# Nanobody substitutions at a thioredoxin interface

The starting design is a nanobody (VHH) that sits against loops and a neighbouring helix of the thiol reductase thioredoxin from Candidatus Bathyarchaeota archaeon. All structures and binding effects described here are computed rather than measured.

Target: MSDVLTVVDFWHERCPWCLMLDPVINELAEEYAGKIKFVKLNVLQSLGNRKLALSYGIMGTPTLVFFCAGRIVGQAVGFMPKENLKKILNDMLQRHRDCIEKSTPLEI

Starting design: QLQLVESGGGLVQAGGSLRLSCTASGSTGMMGWFRQGPGKEREFVAYINRSGDSTYYADSVKGRFTISRDNAKNTLYLQMNSLKSEDTAVYYCAAEDPADIGGYVWGKGTRVTVSS

Predicted complex (target, then binder):
């Protein structure tokens, strides 16, 4: 399976700005299907999820964290309109391409 | 234990201005204003991020209301200009508690009445 940019949405149901961001995320997940993997992580669902959020330094919700091969390539904190998030997604896709190109093993 | 206290509500004539304040008992993350008009559901008004450099407004108030914050005073503001009768509501401050990822706190609200 090829490596795909992964976006993790750290959220919870009592976060009013997370709820405002949800429809924006859902639209973009459809638009970027096959290019970006969207994952939601409810920070209140378990102690494990809360600890994982804290280990990444998540100070508040919503927070989007962008991964290339398990490594963080970017982060976006707070609510933003769809057009702003699209700009961020495109920048993160560029960073992901750069990450993959530098990480490609030499075949000799 | 984060607590929020709103102030600045009152009676104002249509076309007038009011400034709401919300003072927090400690540091806050993201903050915002919501309102609830008579017989209506609570609705979003304005949002501001922790640093204060990113804001967002409901379409119904855009261009008339300005959200701002003074982190040194733990205080959130809403400047309301060109008020209309449909702005009549109880205005609530909401804030993220940075010491608790799951913690969001609401104030008790301040009433704004706009008369013609």

Numbering is sequential along each chain and follows no antibody scheme. The binder's Met30, Phe34, Tyr47 and Tyr104 gather around target Trp17, while its Tyr47 and Tyr56 lie against target Phe79. Hydrogen bonds reach the target backbone at Thr61 and Phe79, and binder Asp100 pairs with target Arg50. Each candidate is built on the running best, initially this design, and compared with it.

1. Binder Tyr104 touches target His12, Cys15, Pro16 and Trp17 and hydrogen-bonds to the Thr61 backbone. What happens when Y104F removes its hydroxyl? Computed binding goes down. The candidate has no reliable modelled position, so the loss of that hydrogen bond is only a possible cause.

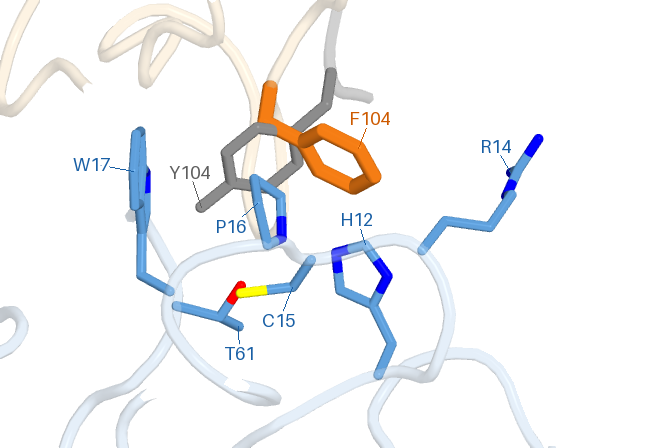
Y104F near target His12, Pro16, Trp17 and Thr61, with the old side chain gray, the new one orange and target residues blue. The close-ups each come from a single predicted structure, whose polar contacts are dashed; the discussion ignores those that don't recur across predictions.

2. Can the flexible methionine of Y56M replace the binder ring that rests on target Met20, Phe79 and Pro81? This candidate is a poorer predicted binder. Its contacts are uncertain, but the nonpolar patch may prefer a broad, rigid partner.

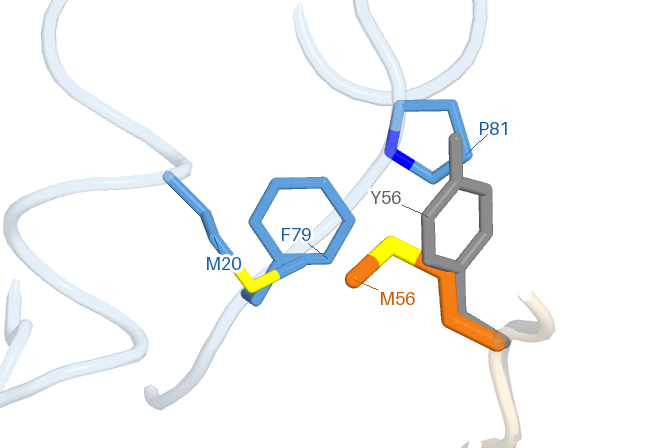
Y56M, overlaid on the earlier pose, with target Met20, Phe79 and Pro81.

3. What if Y104V shrinks the binder tyrosine that spans target His12, Cys15, Pro16, Trp17 and Thr61? Computed binding is about the same, and the substitution is not kept. Valine retains only target Pro16 and Trp17, while binder Ala94 now meets Trp17, perhaps offsetting the lost contacts.

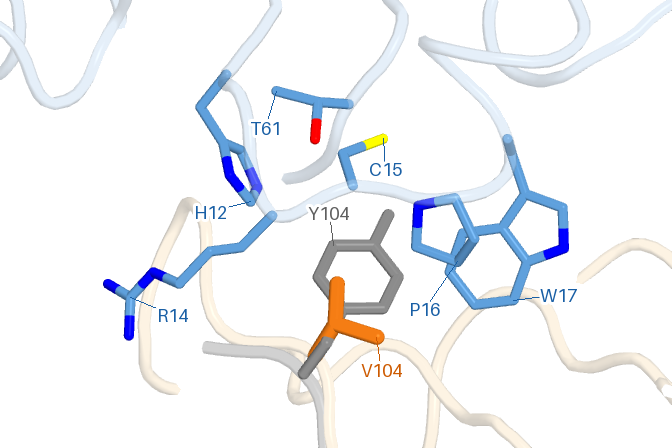
Y104V with target His12, Pro16, Trp17 and Thr61.

4. Binder Ala94 only grazes target Trp17. What does the aromatic ring of A94F do there? It is predicted to weaken binding. No dependable arrangement emerges, possibly because there is too little room for a ring.

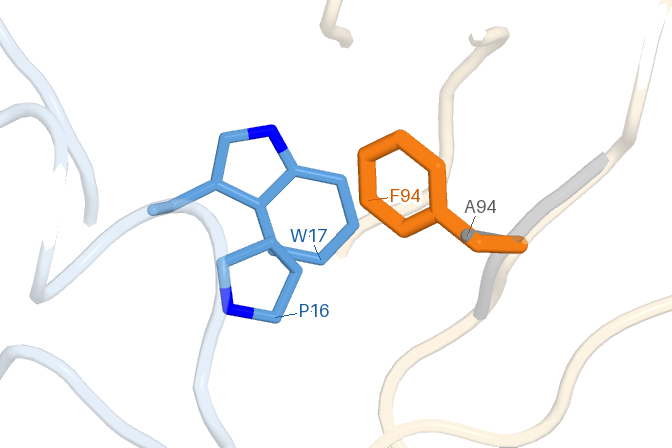
A94F, overlaid on the earlier pose, with target Pro16 and Trp17.

5. Binder Tyr104 both lies against target Pro16 and Trp17 and bonds to Thr61, so how does the amide of Y104Q fare? The candidate is predicted to bind worse. Its placement is unresolved, though a flexible polar group may suit those target rings poorly.

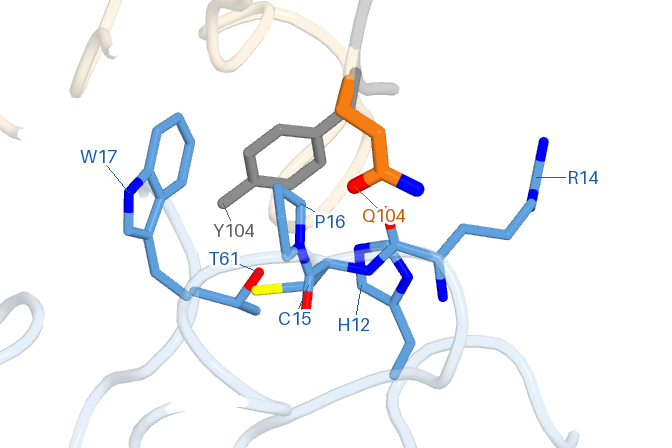
Y104Q, overlaid on the earlier pose, with target Pro16, Trp17 and Thr61.

6. What follows when D100S puts serine in place of the binder aspartate that pairs with target Arg50? Computed binding drops. The new geometry is uncertain, but neutral serine cannot form a salt bridge, which is the likely cost.

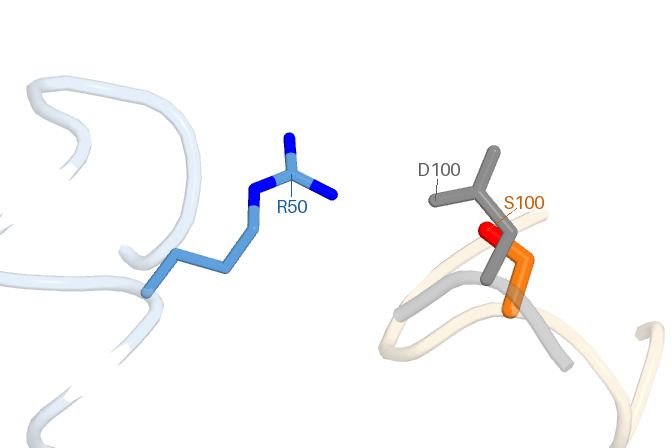
D100S with target Arg50.

7. Binder Met30 nestles among target Trp17, Thr61, Pro62 and Gly78. What if M30G removes the side chain? The result is a poorer predicted binder, with no settled position. Glycine may both sacrifice packing and loosen the binder's loop.

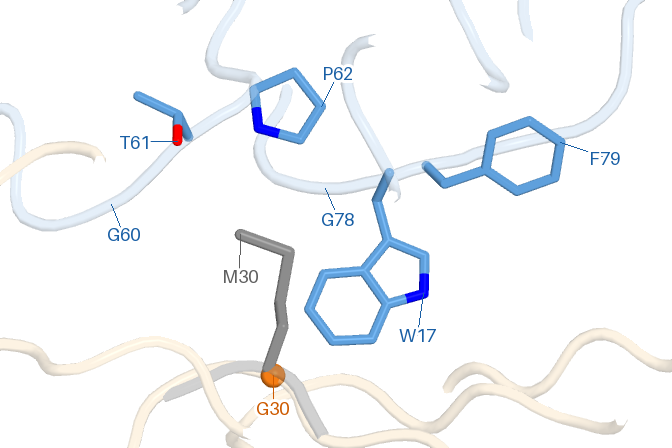
M30G, overlaid on the earlier pose, with target Trp17, Thr61, Pro62 and Gly78.

8. And if M30A leaves a methyl group where the methionine meets those same target residues? Computed binding holds about level, and the start remains the running best. Alanine only brushes target Trp17, suggesting that methionine's packing is dispensable and that glycine's trouble is flexibility.

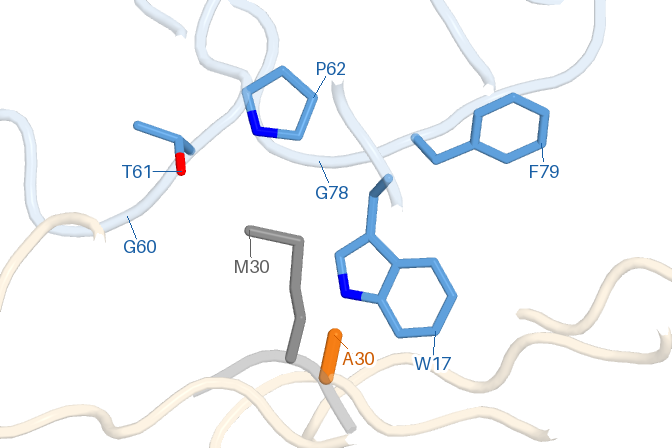
M30A with target Trp17, Thr61, Pro62 and Gly78.

9. Does the leucine of Y104L suit the place where binder Tyr104 meets target Pro16, Trp17 and Thr61? It is predicted to weaken binding. No trustworthy contacts explain why, and since valine is tolerated, shape may matter beyond hydrophobicity.

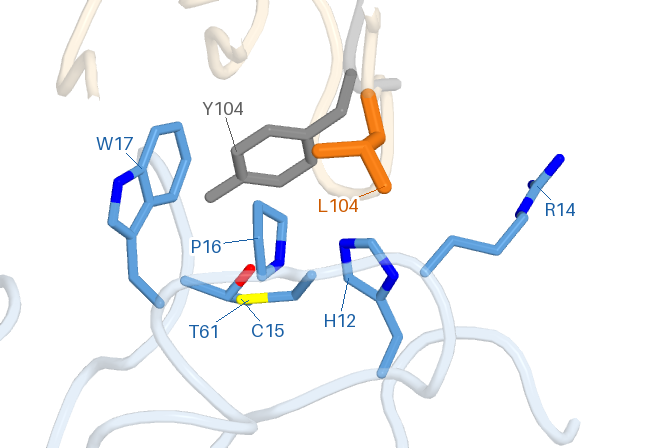
Y104L with target Pro16, Trp17 and Thr61.

10. Binder Ile101 leans on target Ile58. Does trimming one carbon with I101V matter? Computed binding goes down. The complex is not modelled with confidence, but valine may fall short of its nonpolar partner.

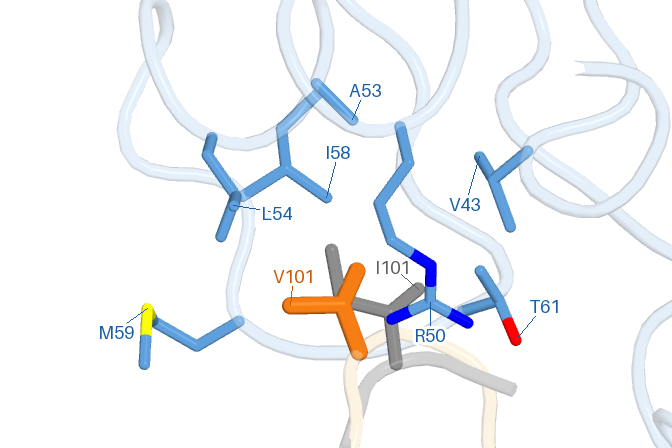
I101V with target Val43, Leu54, Ile58 and Met59.

11. Binder Glu96 touches target Gly60 and hydrogen-bonds to the Thr61 backbone. What comes of making it nonpolar with E96I? The candidate is predicted to bind worse. Its fit is unclear, although isoleucine's inability to make that side-chain hydrogen bond is a plausible reason.

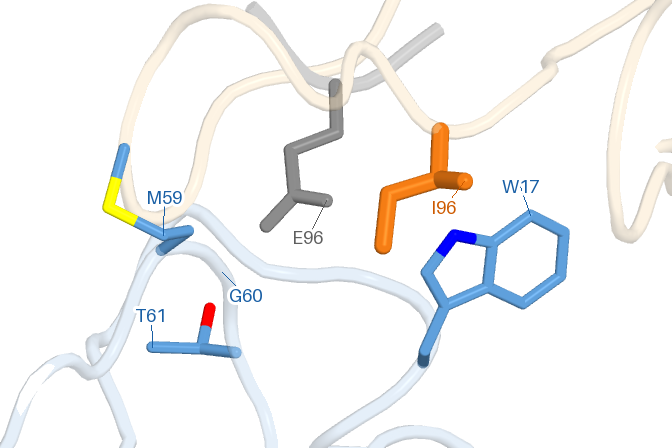
E96I with target Trp17, Gly60 and Thr61.

12. How does the ring of M30Y fare where binder Met30 touches target Trp17, Thr61, Pro62 and Gly78? Computed binding falls, and the nanobody cannot be placed reliably. A site that accepts alanine or pliable methionine may be too tight for tyrosine.

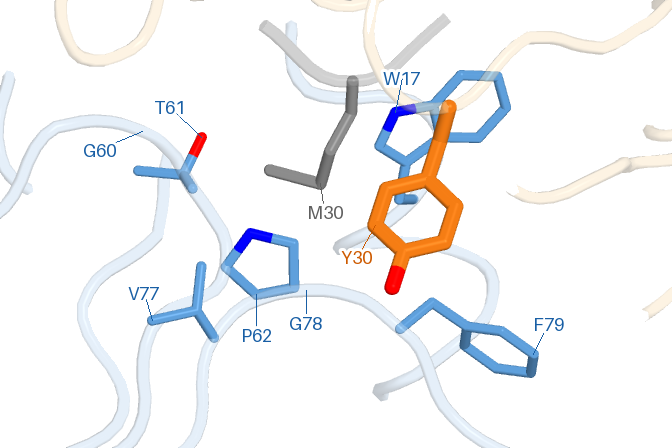
M30Y with target Trp17, Thr61, Pro62 and Gly78.

13. Binder Pro98 scarcely reaches target Met59. What does the much larger side chain of P98W do? It is predicted to strengthen binding, and this candidate becomes the running best. Tryptophan rests against target Met59, probably burying more nonpolar surface, though removing proline may also let the loop adjust.

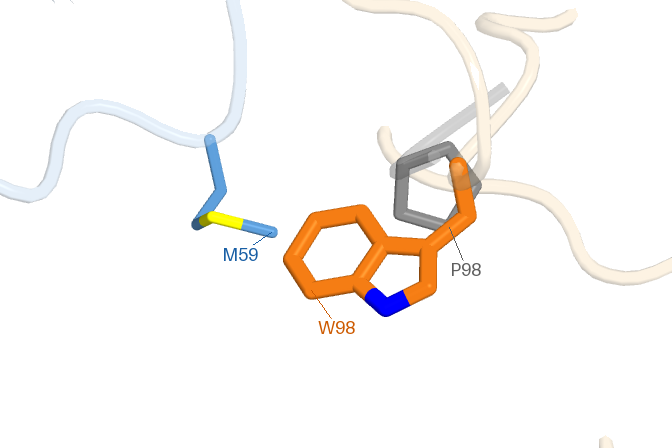
P98W with target Met59.

14. With Trp98 in the binder, what does Y104F do to a tyrosine that touches target His12, Cys15, Pro16 and Trp17 and bonds to Thr61? Computed binding rises sharply, and the substitution is carried forward. Phenylalanine keeps only target Pro16 and Trp17, so the contacts alone do not explain the gain. The same substitution lowers computed binding in the starting design, which suggests that Trp98 changes how this loop sits.

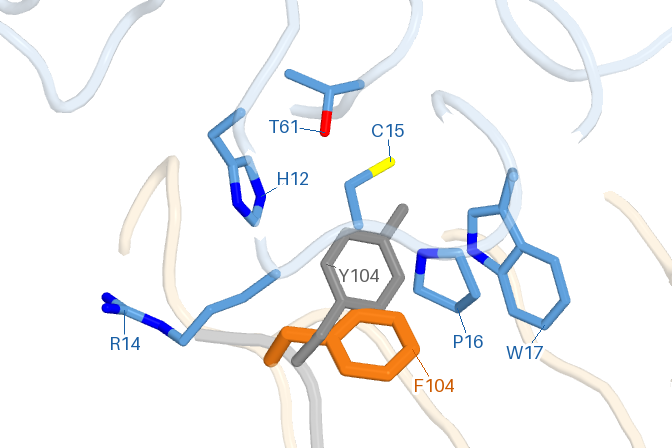
Y104F with target His12, Cys15, Pro16, Trp17 and Thr61.

15. Binder Gly102 skims target His12, Arg14 and Leu44. What if G102H gives it a side chain? This is a far poorer predicted binder, with no credible docking geometry. Histidine may crowd the target, or the loop may need a backbone bend that favors glycine.

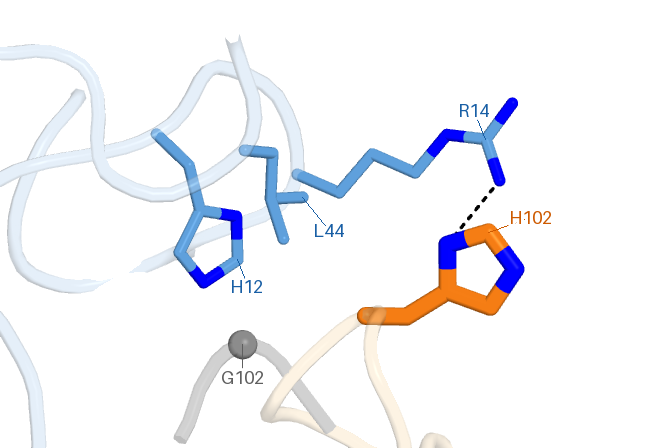
G102H with target His12, Arg14 and Leu44.

16. Binder Ser54 makes only glancing contact with target Phe79. How does the nonpolar bulk of S54F fare? The candidate is predicted to bind better and becomes the running best. The ring lies on target Met80 and Pro81, likely extending the hydrophobic interface, and binder Ile101 gains contact with target Met59.

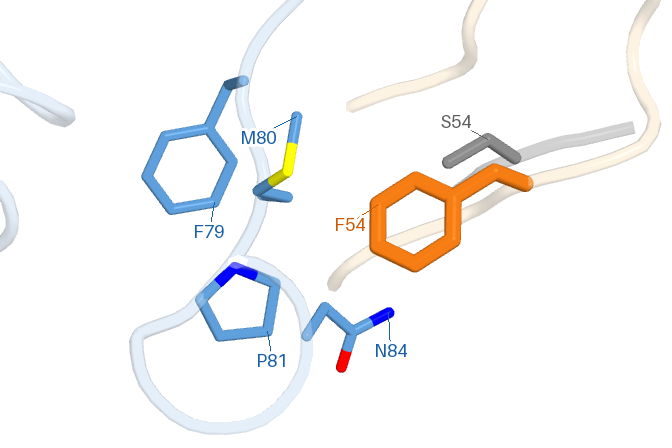
S54F with target Phe79, Met80, Pro81 and Asn84.

17. What happens when D97S removes the charge from a binder residue that hardly meets target Met59? Computed binding is essentially unchanged, so Asp97 stays. Serine is just as peripheral. Binder Glu96 gains a hydrogen bond to target His12, and binder Ala99 gains packing and a backbone hydrogen bond with target Met59. These may be offset as binder Met30 and Glu96 lose their packing against target Trp17 and Gly60, respectively.

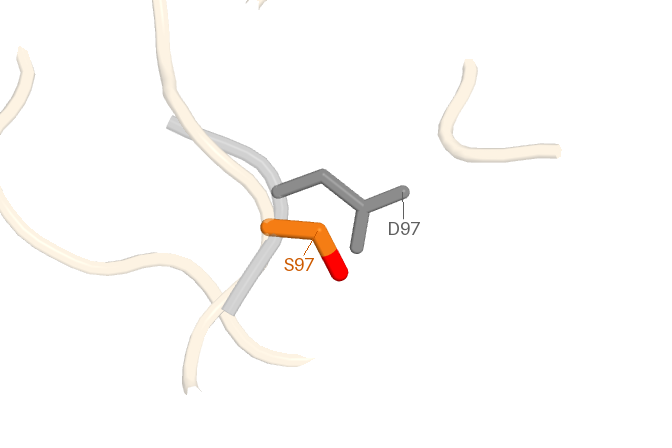
D97S, with no target residue close enough to be drawn.

18. In the running best, Glu96 touches target Trp17, Gly60 and Thr61, hydrogen-bonding to both the backbone and side chain of Thr61. Can the tyrosine of E96Y take over? It is predicted to weaken binding greatly. Tyrosine bonds instead to the target's Met59 backbone and lies against Met59 and Gly60. Binder Phe104 gains target Cys15, but binder Met30 loses target Thr61 and Val77, and binder Ile101 loses target Leu54. Giving up the Thr61 bonds and disturbing neighbours probably outweighs the gains.

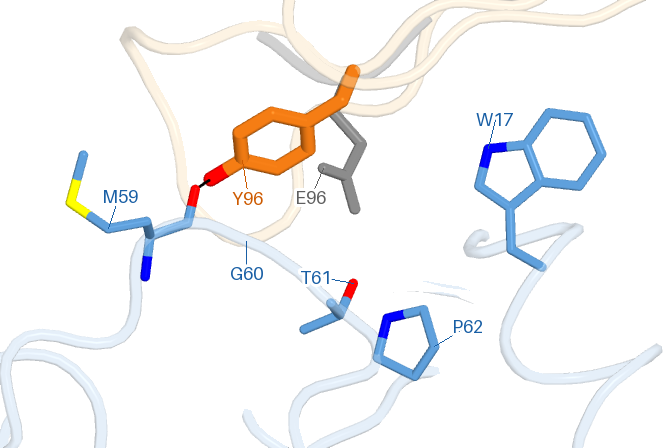
E96Y with target Trp17, Met59, Gly60 and Thr61.

19. What does A94K do by placing a long, charged side chain where binder Ala94 just brushes target Trp17? Computed binding falls steeply. The new contacts cannot be trusted, but crowding would fit both this result and A94F, and burying a charge may add to the cost.

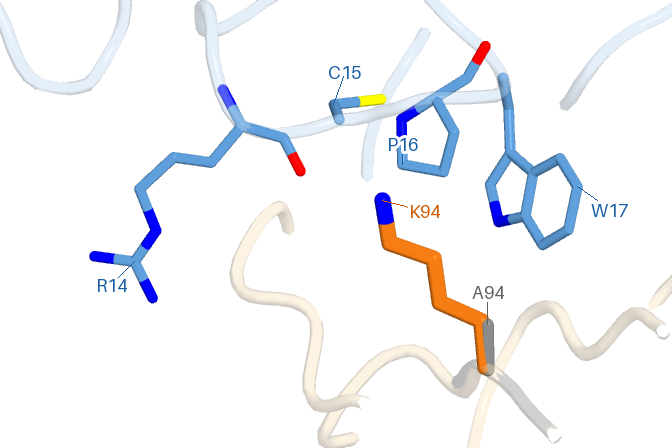
A94K, overlaid on the earlier pose, with target Arg14, Cys15, Pro16 and Trp17.

The best design overall carries S54F, P98W and Y104F. It is predicted to bind far better than the start, and its interface is modelled with confidence.

Final design: QLQLVESGGGLVQAGGSLRLSCTASGSTGMMGWFRQGPGKEREFVAYINRSGDFTYYADSVKGRFTISRDNAKNTLYLQMNSLKSEDTAVYYCAAEDWADIGGFVWGKGTRVTVSS

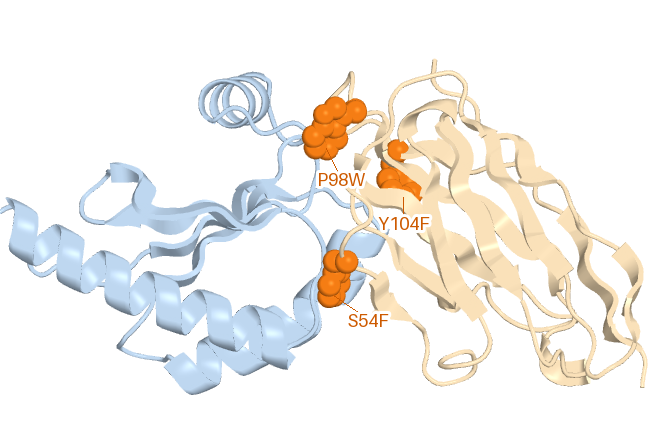
The whole final complex, with the target pale blue, the binder pale orange and the side chains of S54F, P98W and Y104F as orange spheres.

What, then, does this target want? The predictions favor aromatic side chains on its nonpolar patches. Binder Phe34 and Phe104 cover target Pro16 and Trp17, while binder Phe44, Tyr47, Phe54 and Tyr56 spread from target Trp17 and Met20 to Phe79, Met80 and Pro81. Binder Trp98 and Ile101 cover the target loop around Met59. The advantage of Phe104 appears only with Trp98 present. The favored polar anchors are binder Glu96, bonded to target Thr61, and binder Asp100, paired with target Arg50.

On the binder, the predictions also favor keeping positions 94 and 102 small, with methionine or alanine at 30 rather than glycine or tyrosine. They argue against replacing either acidic anchor, shortening Ile101 or trading the ring of Tyr56 for a flexible chain.